# Fitting a minibinder to a strand edge on a hydrogenase maturation protease

An exposed beta strand poses an awkward chemical problem. Its backbone offers hydrogen bonds, but water satisfies those already, so a binder must also suit the side chains around it. On this target, a hydrogenase maturation protease from Deinococci, those included aromatic rings, prolines and flexible positive groups.

Target sequence: MKDARSLLVLGVGNVFYGDEGAGVHLVHYLRQKFAFPEGVEIVDGGTLGWQLLNLIAEYDHVILVDAVCAPPGKVYRFDRDSIPDEIGYGKLSSHEWEVPDLLSAMDLYGDLPEVTCVAIGVRPLEFESGEIGVALTDTVRERMPALATVVVQEIERLGVALSDLRPELAADERFSAEEIVLTHA

Starting minibinder, 69 residues: MELTFEHEGKLIEAIAFYDDPDDPDSVTVQAFVIDDKDGTARIKSPASASVDSMDEDLIKAAAIEALAQ

Co-folded model of the target and the binder:
């Protein structure tokens, strides 16, 4: 049915809310920087919720790339078993979306792929923040190469070889909202 | 407020933030036990708590208590 190397790298977050878009920025970087073999997909999931269920269910392995409410700029890794049950990931993630509920529902039905989350810490938006838009804060942007390193390590741990098409491209490259929207279209 | 500290041999990281800019007495604390293998921080046992001020000692104590659950 599927190849044994079935891998989805799924970036999630809201690119219009500053650092909450870090996961989406990272997958756009990966798609520009690397060639990926057959059976490996790099997907900008945005803030899609239940629409991702069918996509996720098609893969043996999922790397979820996200922003979490944790000390800004630090890179974290956690496996599916470490994600708290009822309200855990929903409070952990820096943005409101339904992936934690989705993963919980899939776990109840016993058909969950292997999921590893790789995330970067971000400060939650506050009314006094004023940090709204596509641009990442300098603290998070400067740490995007560290996030990329961990995601690439996880991809390689799963036996996937990457071809670097753009050695000069750095993960902290600034993308405009226009550039990200065009790649969604 | 961001904190990193050890408690009973566990590395703990926490972030504290106001729930509402108009209510300084409503603070959420999100805390994690960290397993730092190969230089990559792995989140284990995340927990949340509430405190009534942005006070480092209260936040640390709340993090420790929440993680003990």
């Amino acid at each position: 049915m599927k190849d044994a190397r079935s891998l989805l790298v799924l970036g999630v977050g809201n690119v219009f809310y500053g650092d909450e878009g870090a996961g989406v920025h990272l997958v756009h970087y990966l798609r520009q920087k690397f060639a990926f073999p057959e059976g490996v997909e790099i997907v900008d999931g945005g803030t899609l919720g239940w629409q991702l269920l069918n996509l996720i269910a098609e893969y043996d392995h999922v790397i979820l790339v996200d922003a979490v409410c944790a000390p800004p700029g630090k890179v974290y890794r956690f496996d599916r078993d470490s994600i708290p049950d009822e309200i855990g990931y929903g409070k952990l993630s820096s943005h409101e979306w339904e992936v934690p509920d989705l993963l919980s529902a899939m776990d109840l039905y016993g058909d969950l792929p292997e999921v590893t989350c790789v995330a970067i810490g971000v400060r939650p938006l506050e009314f006094e923040s004023g940090e709204i838009g596509v641009a990442l804060t300098d603290t998070v942007r400067e740490r995007m190469p560290a996030l990329a390193t961990v995601v690439v390590q996880e991809i390689e741990r799963l036996g996937v070889a990457l071809s670097d098409l753009r050695p000069e491209l750095a993960a902290d490259e600034r993308f405009s909202a226009e550039e990200i929207v065009l790649t969604h279209a | 407020m961001e904190l990193t500290f050890e408690h009973e041999g566990k590395l703990i990281e926490a972030i504290a933030f106001y729930d509402d800019p108009d209510d300084p007495d409503s603070v959420t604390v999100q805390a994690f036990v960290i397993d730092d293998k190969d230089g990559t921080a792995r989140i284990k046992s995340p927990a949340s708590a509430s405190v009534d001020s942005m006070d480092e000692d209260l936040i640390k104590a709340a993090a420790i208590e929440a993680l003990a659950q």

All structures and binding effects here came from computation, and none was measured in an experiment.

The starting binder met the target with its sheet. Binder Ala41 and Ile43, in strand 4, made backbone hydrogen bonds with target Arg77, while strands 1 to 3 lay against the target's Cys69 to Tyr76 stretch and the loop holding Arg123 and Pro124. Every substitution below was in the binder, and each mutant was compared with the parent, meaning the best design up to that point.

## Mutant 1

Binding with Glu2 to Thr, Glu13 to Asp, Ala41 to Arg and Arg42 to Glu was predicted to worsen sharply. Glu2 had formed a salt bridge with target Arg123, and Glu13 another with target Lys74. Threonine lacks the charge and aspartate has less reach, while arginine added bulk where Ala41 lay against target Tyr76. No reliable complex emerged, so these remained possible causes only.

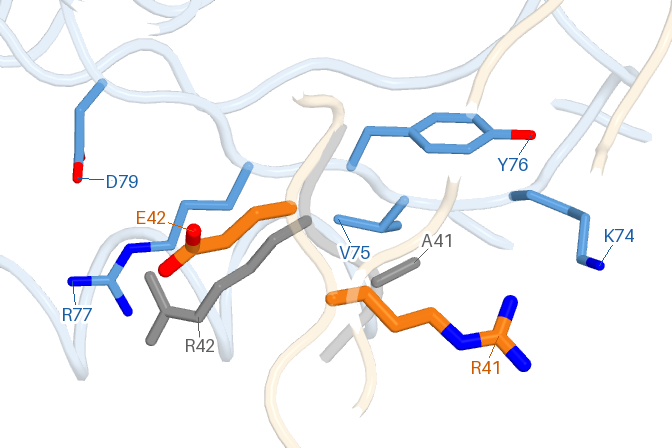
Ala41 to Arg and Arg42 to Glu on the parent's pose near target Tyr76 and Arg77, with old side chains gray, new ones orange and target residues blue. The close-ups each come from a single predicted structure, whose polar contacts are dashed; the text counts only contacts that most of the models share.

## Mutant 2

Glu13 to Asn, Tyr18 to Arg, Ile34 to Leu and Thr40 to Tyr made predicted binding much weaker. Asparagine could not keep the salt bridge to target Lys74, and a tyrosine ring may have been too large where Thr40 had rested against target Arg77 and Val150. Ile34 had touched target Tyr76, whereas Tyr18 only grazed target Glu126. The model could not place this mutant with confidence.

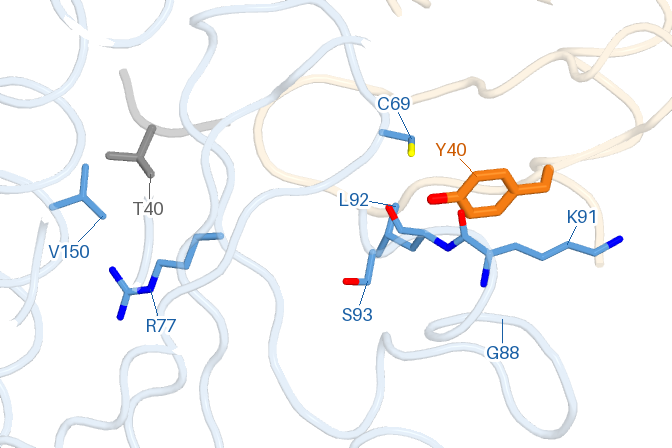
Thr40 to Tyr on the parent's pose, with target Arg77 and Val150.

## Mutant 3

The pairing of Glu13 to Tyr with Phe32 to Tyr was predicted to reduce affinity severely. Glu13, in strand 2, had also hydrogen-bonded to target Tyr76, and Phe32, in strand 3, had packed against target Ala70. A large ring at 13 and a hydroxyl added to a nonpolar contact at 32 were both plausible liabilities, but there was no dependable pose to check.

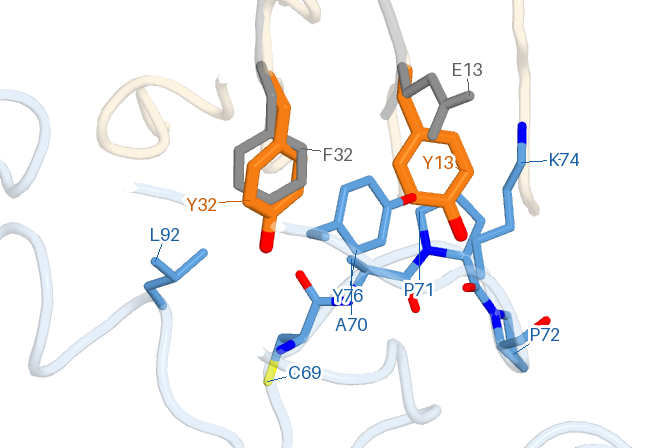
Glu13 to Tyr and Phe32 to Tyr on the parent's pose, near target Ala70, Lys74 and Tyr76.

## Mutant 4

With Ala14 to Val, Ile15 to His, Phe32 to Ile and Arg42 to Glu, modelled binding worsened greatly. Ile15 and Phe32 had both covered target Ala70. Making one more polar and the other smaller may have spoiled that hydrophobic patch, although the binding mode was too uncertain to tell. The starting design remained the parent.

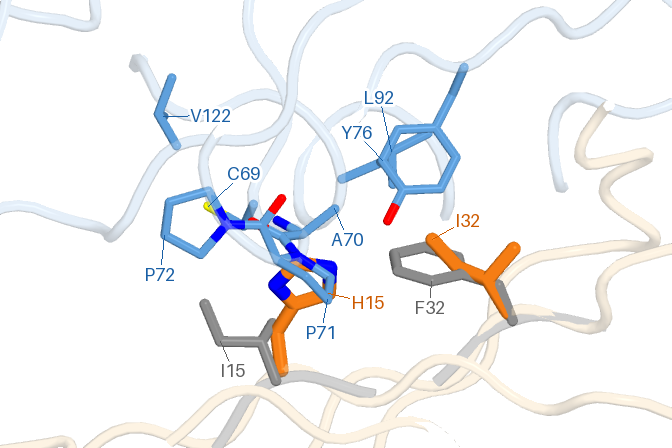
Ile15 to His and Phe32 to Ile on the parent's pose, around target Cys69, Ala70 and Tyr76.

## Mutant 5

Arg42 to Glu and Ile43 to Val made predicted binding much stronger. Arg42 had held a positive charge beside target Arg77, and glutamate turned that unfavorable pairing into a salt bridge. The smaller Val43 kept its packing on target Tyr76 and Phe78 and its backbone bond to Arg77, and added a backbone hydrogen bond to target Ser82.

Elsewhere, binder Phe32 gained contact with target Tyr76 and Phe78, and binder Asp36 paired with target Lys74. Binder Ile34 lost its packing on Tyr76, as did Thr40 on Arg77. The charge reversal was an attractive explanation, but its share could not be separated from the valine's, and it had not rescued mutants 1 and 4. This design became the parent.

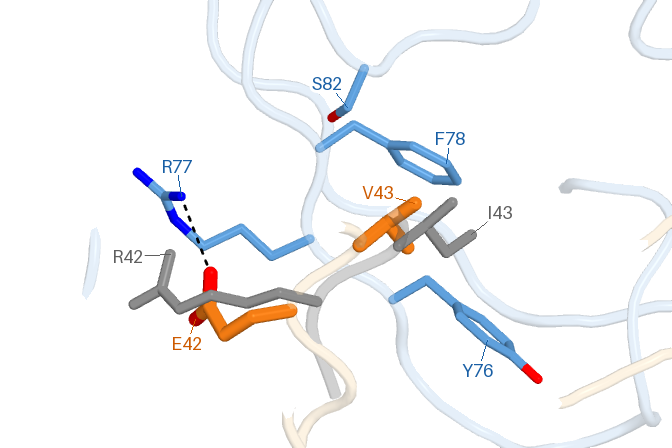
Ile43 to Val and Arg42 to Glu beside target Tyr76, Arg77, Phe78 and Ser82.

## Mutant 6

Gln30 to Leu together with Glu42 to Arg came out as strongly affinity-reducing in the prediction. Arginine again faced the like charge of target Arg77, and a new salt bridge to target Glu154 apparently did not compensate. Gln30 had lightly touched target Val68, Cys69, Pro84 and Ile87, while leucine only brushed target Glu86.

The binder shifted, losing the packing of its Glu2, Phe17 and Val43 on target Pro72, Pro124 and Tyr76, respectively, although its Glu13 now packed on that tyrosine. The result fitted a preference for an acid at 42, with the leucine as a confounder.

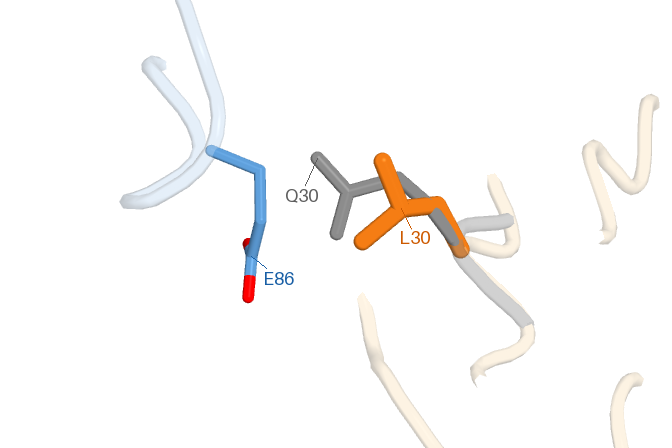
Gln30 to Leu near target Glu86, with the parent laid onto the mutant's pose.

## Mutant 7

Binding with Glu13 to Phe and Ile15 to Arg was computed to deteriorate badly, and no credible pose was found. Phenylalanine could make neither of Glu13's polar links, to target Lys74 and Tyr76. Arginine brought a charge to the spot where Ile15 had packed on target Cys69 and Ala70, a surface probably better suited to hydrocarbon.

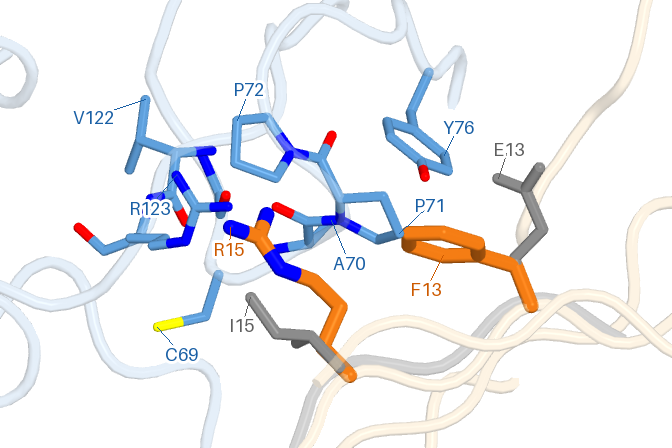
Ile15 to Arg and Glu13 to Phe on the parent's pose, near target Cys69, Ala70 and Tyr76.

## Mutant 8

Glu13 to Ser, Val33 to Glu, Ser50 to Lys and Lys60 to Arg made predicted binding stronger. Serine gave up the salt bridge to target Lys74 but kept the hydrogen bond to target Tyr76. That bridge was therefore dispensable here, perhaps because binder Asp36 also paired with the lysine.

Positions 33 and 50, in the sheet, and 60, in the helix, had no consistent target contact before or after. The contacts did not explain the gain, and all four substitutions went into the new parent.

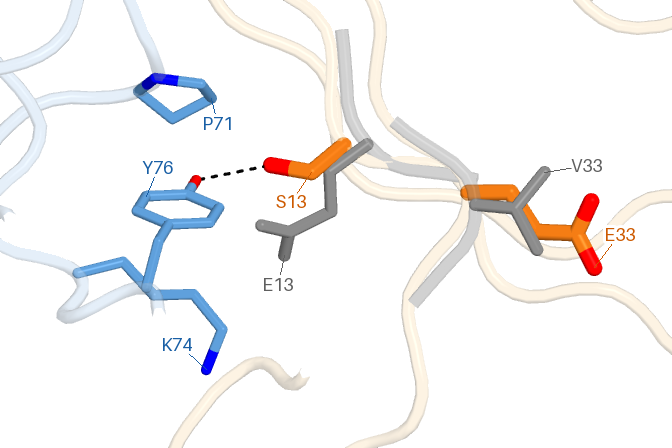
Glu13 to Ser and Val33 to Glu, with target Pro71, Lys74 and Tyr76.

## Mutant 9

The prediction for Phe17 to Val with Ile34 to Leu was a large loss of affinity. Phe17 had spanned target Cys69 and Pro124, whereas the shorter valine reached only the proline. Leu34 packed on target Tyr76, as Ile34 had again done in this parent.

Binder Ser13 also lost its hydrogen bond to Tyr76, and binder Asp36 its salt bridge to target Lys74. Either the missing ring or the altered branching at 34 could have unsettled these neighbors.

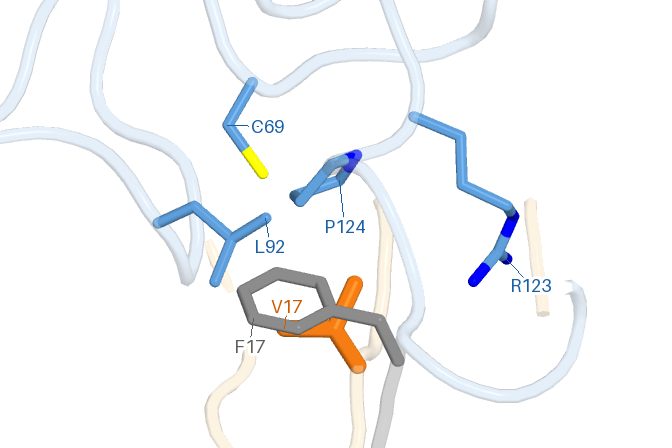
Phe17 to Val near target Cys69, Arg123 and Pro124.

## Mutant 10

With Ala14 to Trp, Phe17 to Met, Gln30 to Asp and Gly39 to Trp, predicted binding fell steeply. Ala14 and the loop residue Gly39 had only skimmed target Pro71 and Lys74, respectively, and may have lacked room for tryptophan. The ring at 17 was gone, and aspartate's side chain could not donate a hydrogen bond as Gln30 could to the backbone of target Cys69. No trustworthy complex was available to separate these effects.

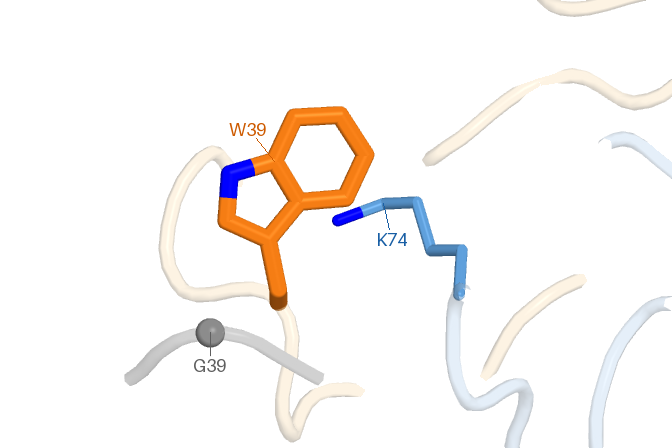
Gly39 to Trp on the parent's pose, next to target Lys74.

## Mutant 11

Ala14 to Glu, Phe17 to Tyr, Ala41 to Val and Glu42 to Lys made modelled binding far weaker and left the pose uncertain. Lysine put a positive charge back at the position facing target Arg77. Ala41 had fitted against target Lys74 and Tyr76 while bonding to the backbone of target Val75 and Arg77, so a branched side chain may have crowded the strand pairing. The added polarity at 14 and 17 could also have contributed.

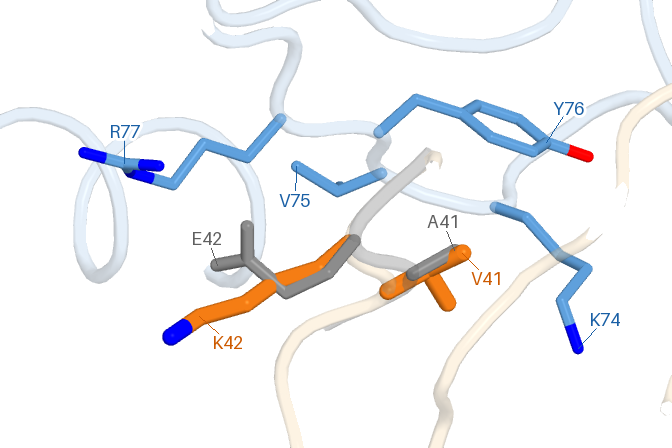
Ala41 to Val and Glu42 to Lys along target Lys74 to Arg77.

## Mutant 12

The combination of Glu2 to Lys, Glu42 to Arg, Pro46 to Val and Val51 to Phe was predicted to cut affinity heavily. The glutamates had paired with target Arg123 and Arg77, so both reversals probably replaced attraction with repulsion. Pro46 had packed on target Pro84, while Val51 lay away from the interface. The model settled on no convincing arrangement.

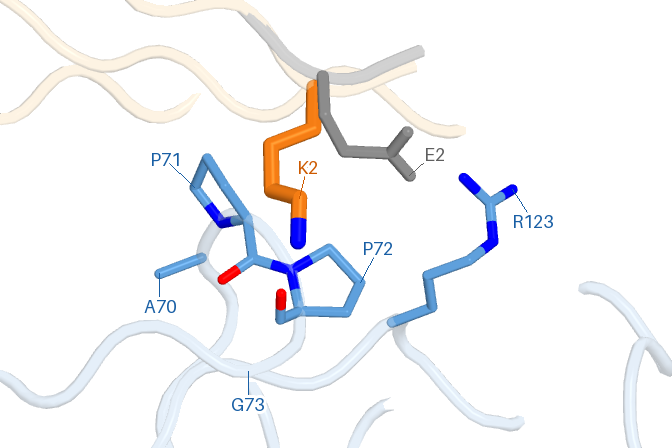
Glu2 to Lys on the parent's pose, near target Pro71, Pro72 and Arg123.

## Mutant 13

Binding with Ser45 to Lys and Val51 to Ala was predicted to hold about level. Neither strand 4 position made lasting contact with the target in either design, which probably explained the tolerance. Binder Phe32 picked up packing on target Pro84 without a clear benefit, and the parent was kept.

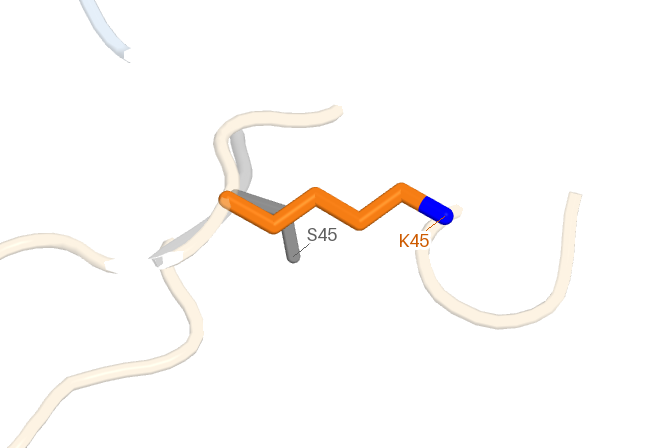
Ser45 to Lys, with no target residue near enough to be drawn.

## Mutant 14

Ile15 to Lys and Phe17 to Ser made computed binding much weaker. In the parent, Ile15 lay against target Cys69, Ala70, Pro71 and Arg123, with Phe17 extending the cover to target Pro124. A charge and a small hydroxyl likely dismantled this nonpolar patch, though no reliable pose was there to confirm it.

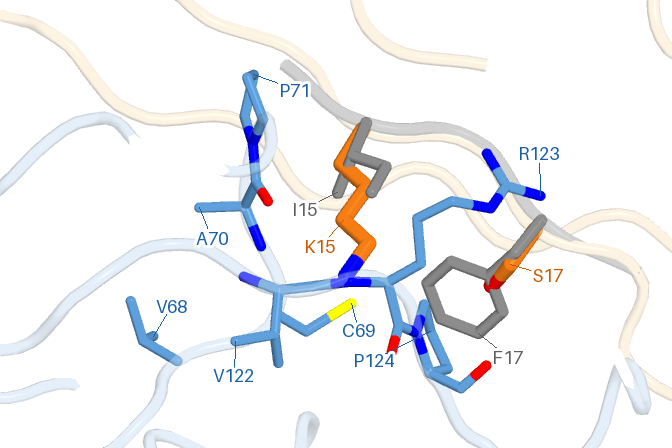
Ile15 to Lys and Phe17 to Ser on the parent's pose, near target Cys69, Ala70, Arg123 and Pro124.

## Mutant 15

Asp36 to Thr with Val43 to Leu was modelled as strongly affinity-reducing, with no well-defined complex. Threonine could not keep the salt bridge to target Lys74. Leucine is as hydrophobic as valine but longer and branched farther out, so it may have fitted poorly against target Tyr76 and Phe78.

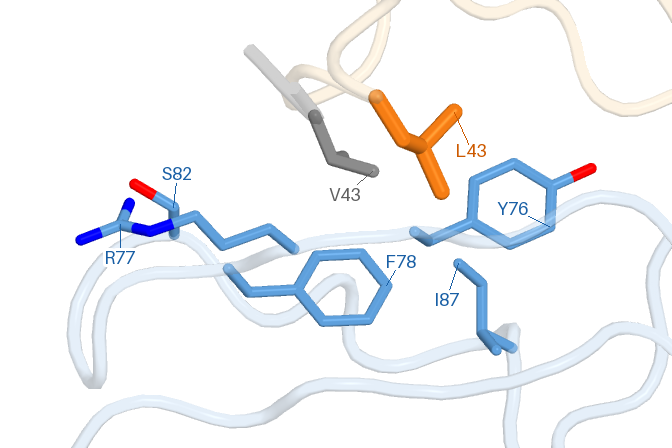
Val43 to Leu near target Tyr76, Phe78 and Ser82.

## Mutant 16

Binding with Ile15 to Met and Val43 to Tyr was predicted to worsen markedly, and the binder could not be placed reliably. Both positions lost beta-branched residues, which favor strands. Methionine offered a more flexible cover for target Cys69 and Ala70, and tyrosine may have overfilled the space beside target Tyr76 and Phe78.

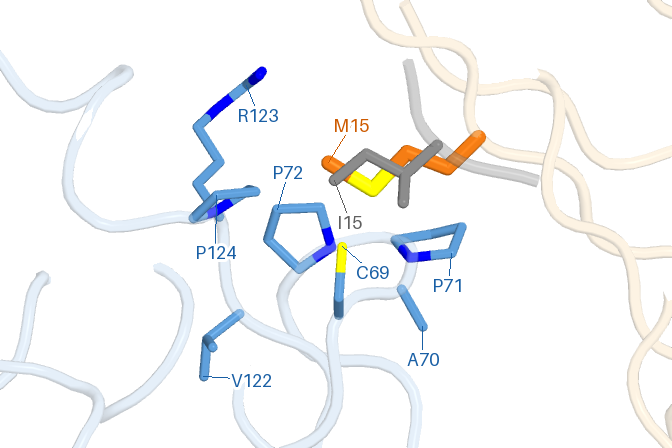
Ile15 to Met near target Cys69, Ala70, Pro71 and Arg123.

## Mutant 17

Glu2 to Lys and Asp19 to Arg made predicted binding far weaker, leaving its geometry unresolved. Glu2 had packed on target Pro71 and Pro72 while pairing with target Arg123. Since the loop residue Asp19 had no regular target contact, charge reversal at 2 was the likelier cause, although an effect of Arg19 on the fold or overall charge remained possible.

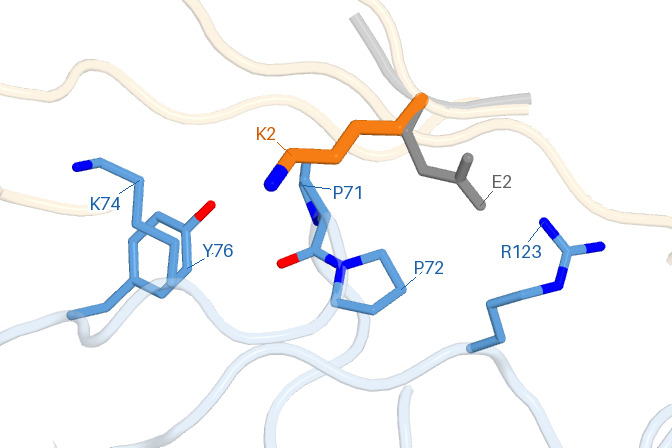
Glu2 to Lys on the parent's pose, with target Pro71, Pro72, Lys74 and Arg123.

## Mutant 18

For Ser13 to Phe, Ile15 to Met, Glu42 to Trp and Val43 to Thr, the prediction was a major drop in affinity. The new side chains at 13 and 42 could not reproduce the hydrogen bond to target Tyr76 or the salt bridge to target Arg77. Threonine kept valine's shape but brought a hydroxyl to an aromatic patch, and methionine reshaped the contact with target Ala70. Without a dependable pose, the blame could not be divided.

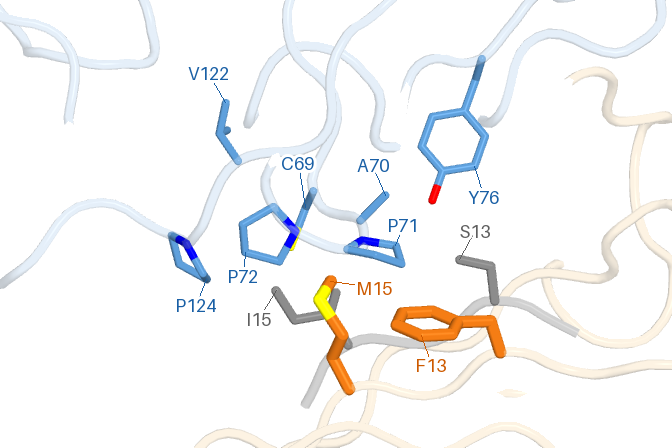
Ile15 to Met and Ser13 to Phe near target Ala70, Pro71 and Tyr76.

## What this target wants from a binder

The best design was mutant 8, with a confidently modelled interface and far better predicted binding than the start. It carried Glu13 to Ser, Val33 to Glu, Arg42 to Glu, Ile43 to Val, Ser50 to Lys and Lys60 to Arg.

Final sequence: MELTFEHEGKLISAIAFYDDPDDPDSVTVQAFEIDDKDGTAEVKSPASAKVDSMDEDLIRAAAIEALAQ

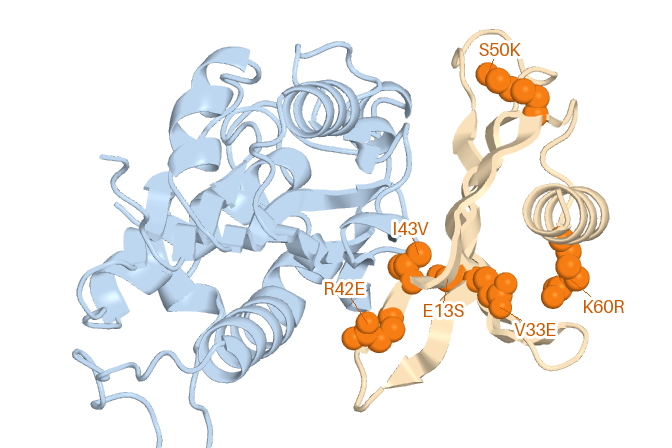
The whole final complex, with the target pale blue, the binder pale orange and side chains that differ from the start as orange spheres.

The predictions favored a binder strand paired with the target's Val75 to Arg77 backbone, with a small alanine at binder position 41 and a compact valine at 43 against target Tyr76 and Phe78. Beside it, they favored hydrophobic cover from binder Ile15, Phe17, Phe32 and Ile34 across target Val68 to Pro71, Tyr76, Phe78 and Pro124.

Around that core, the preferred design matched acids to bases: binder Glu2 to target Arg123, Asp36 to target Lys74 and Glu42 to target Arg77. Binder Ser13 and Gln30 supplied hydrogen bonds to target Tyr76 and the backbone of target Cys69.

The predictions argued against positive charge at binder positions 2 and 42, rings at 13, polar or charged residues at 15 and 17, and extra bulk at 41 or 43. Every mutant combined substitutions, so these preferences were inferences from groups of changes.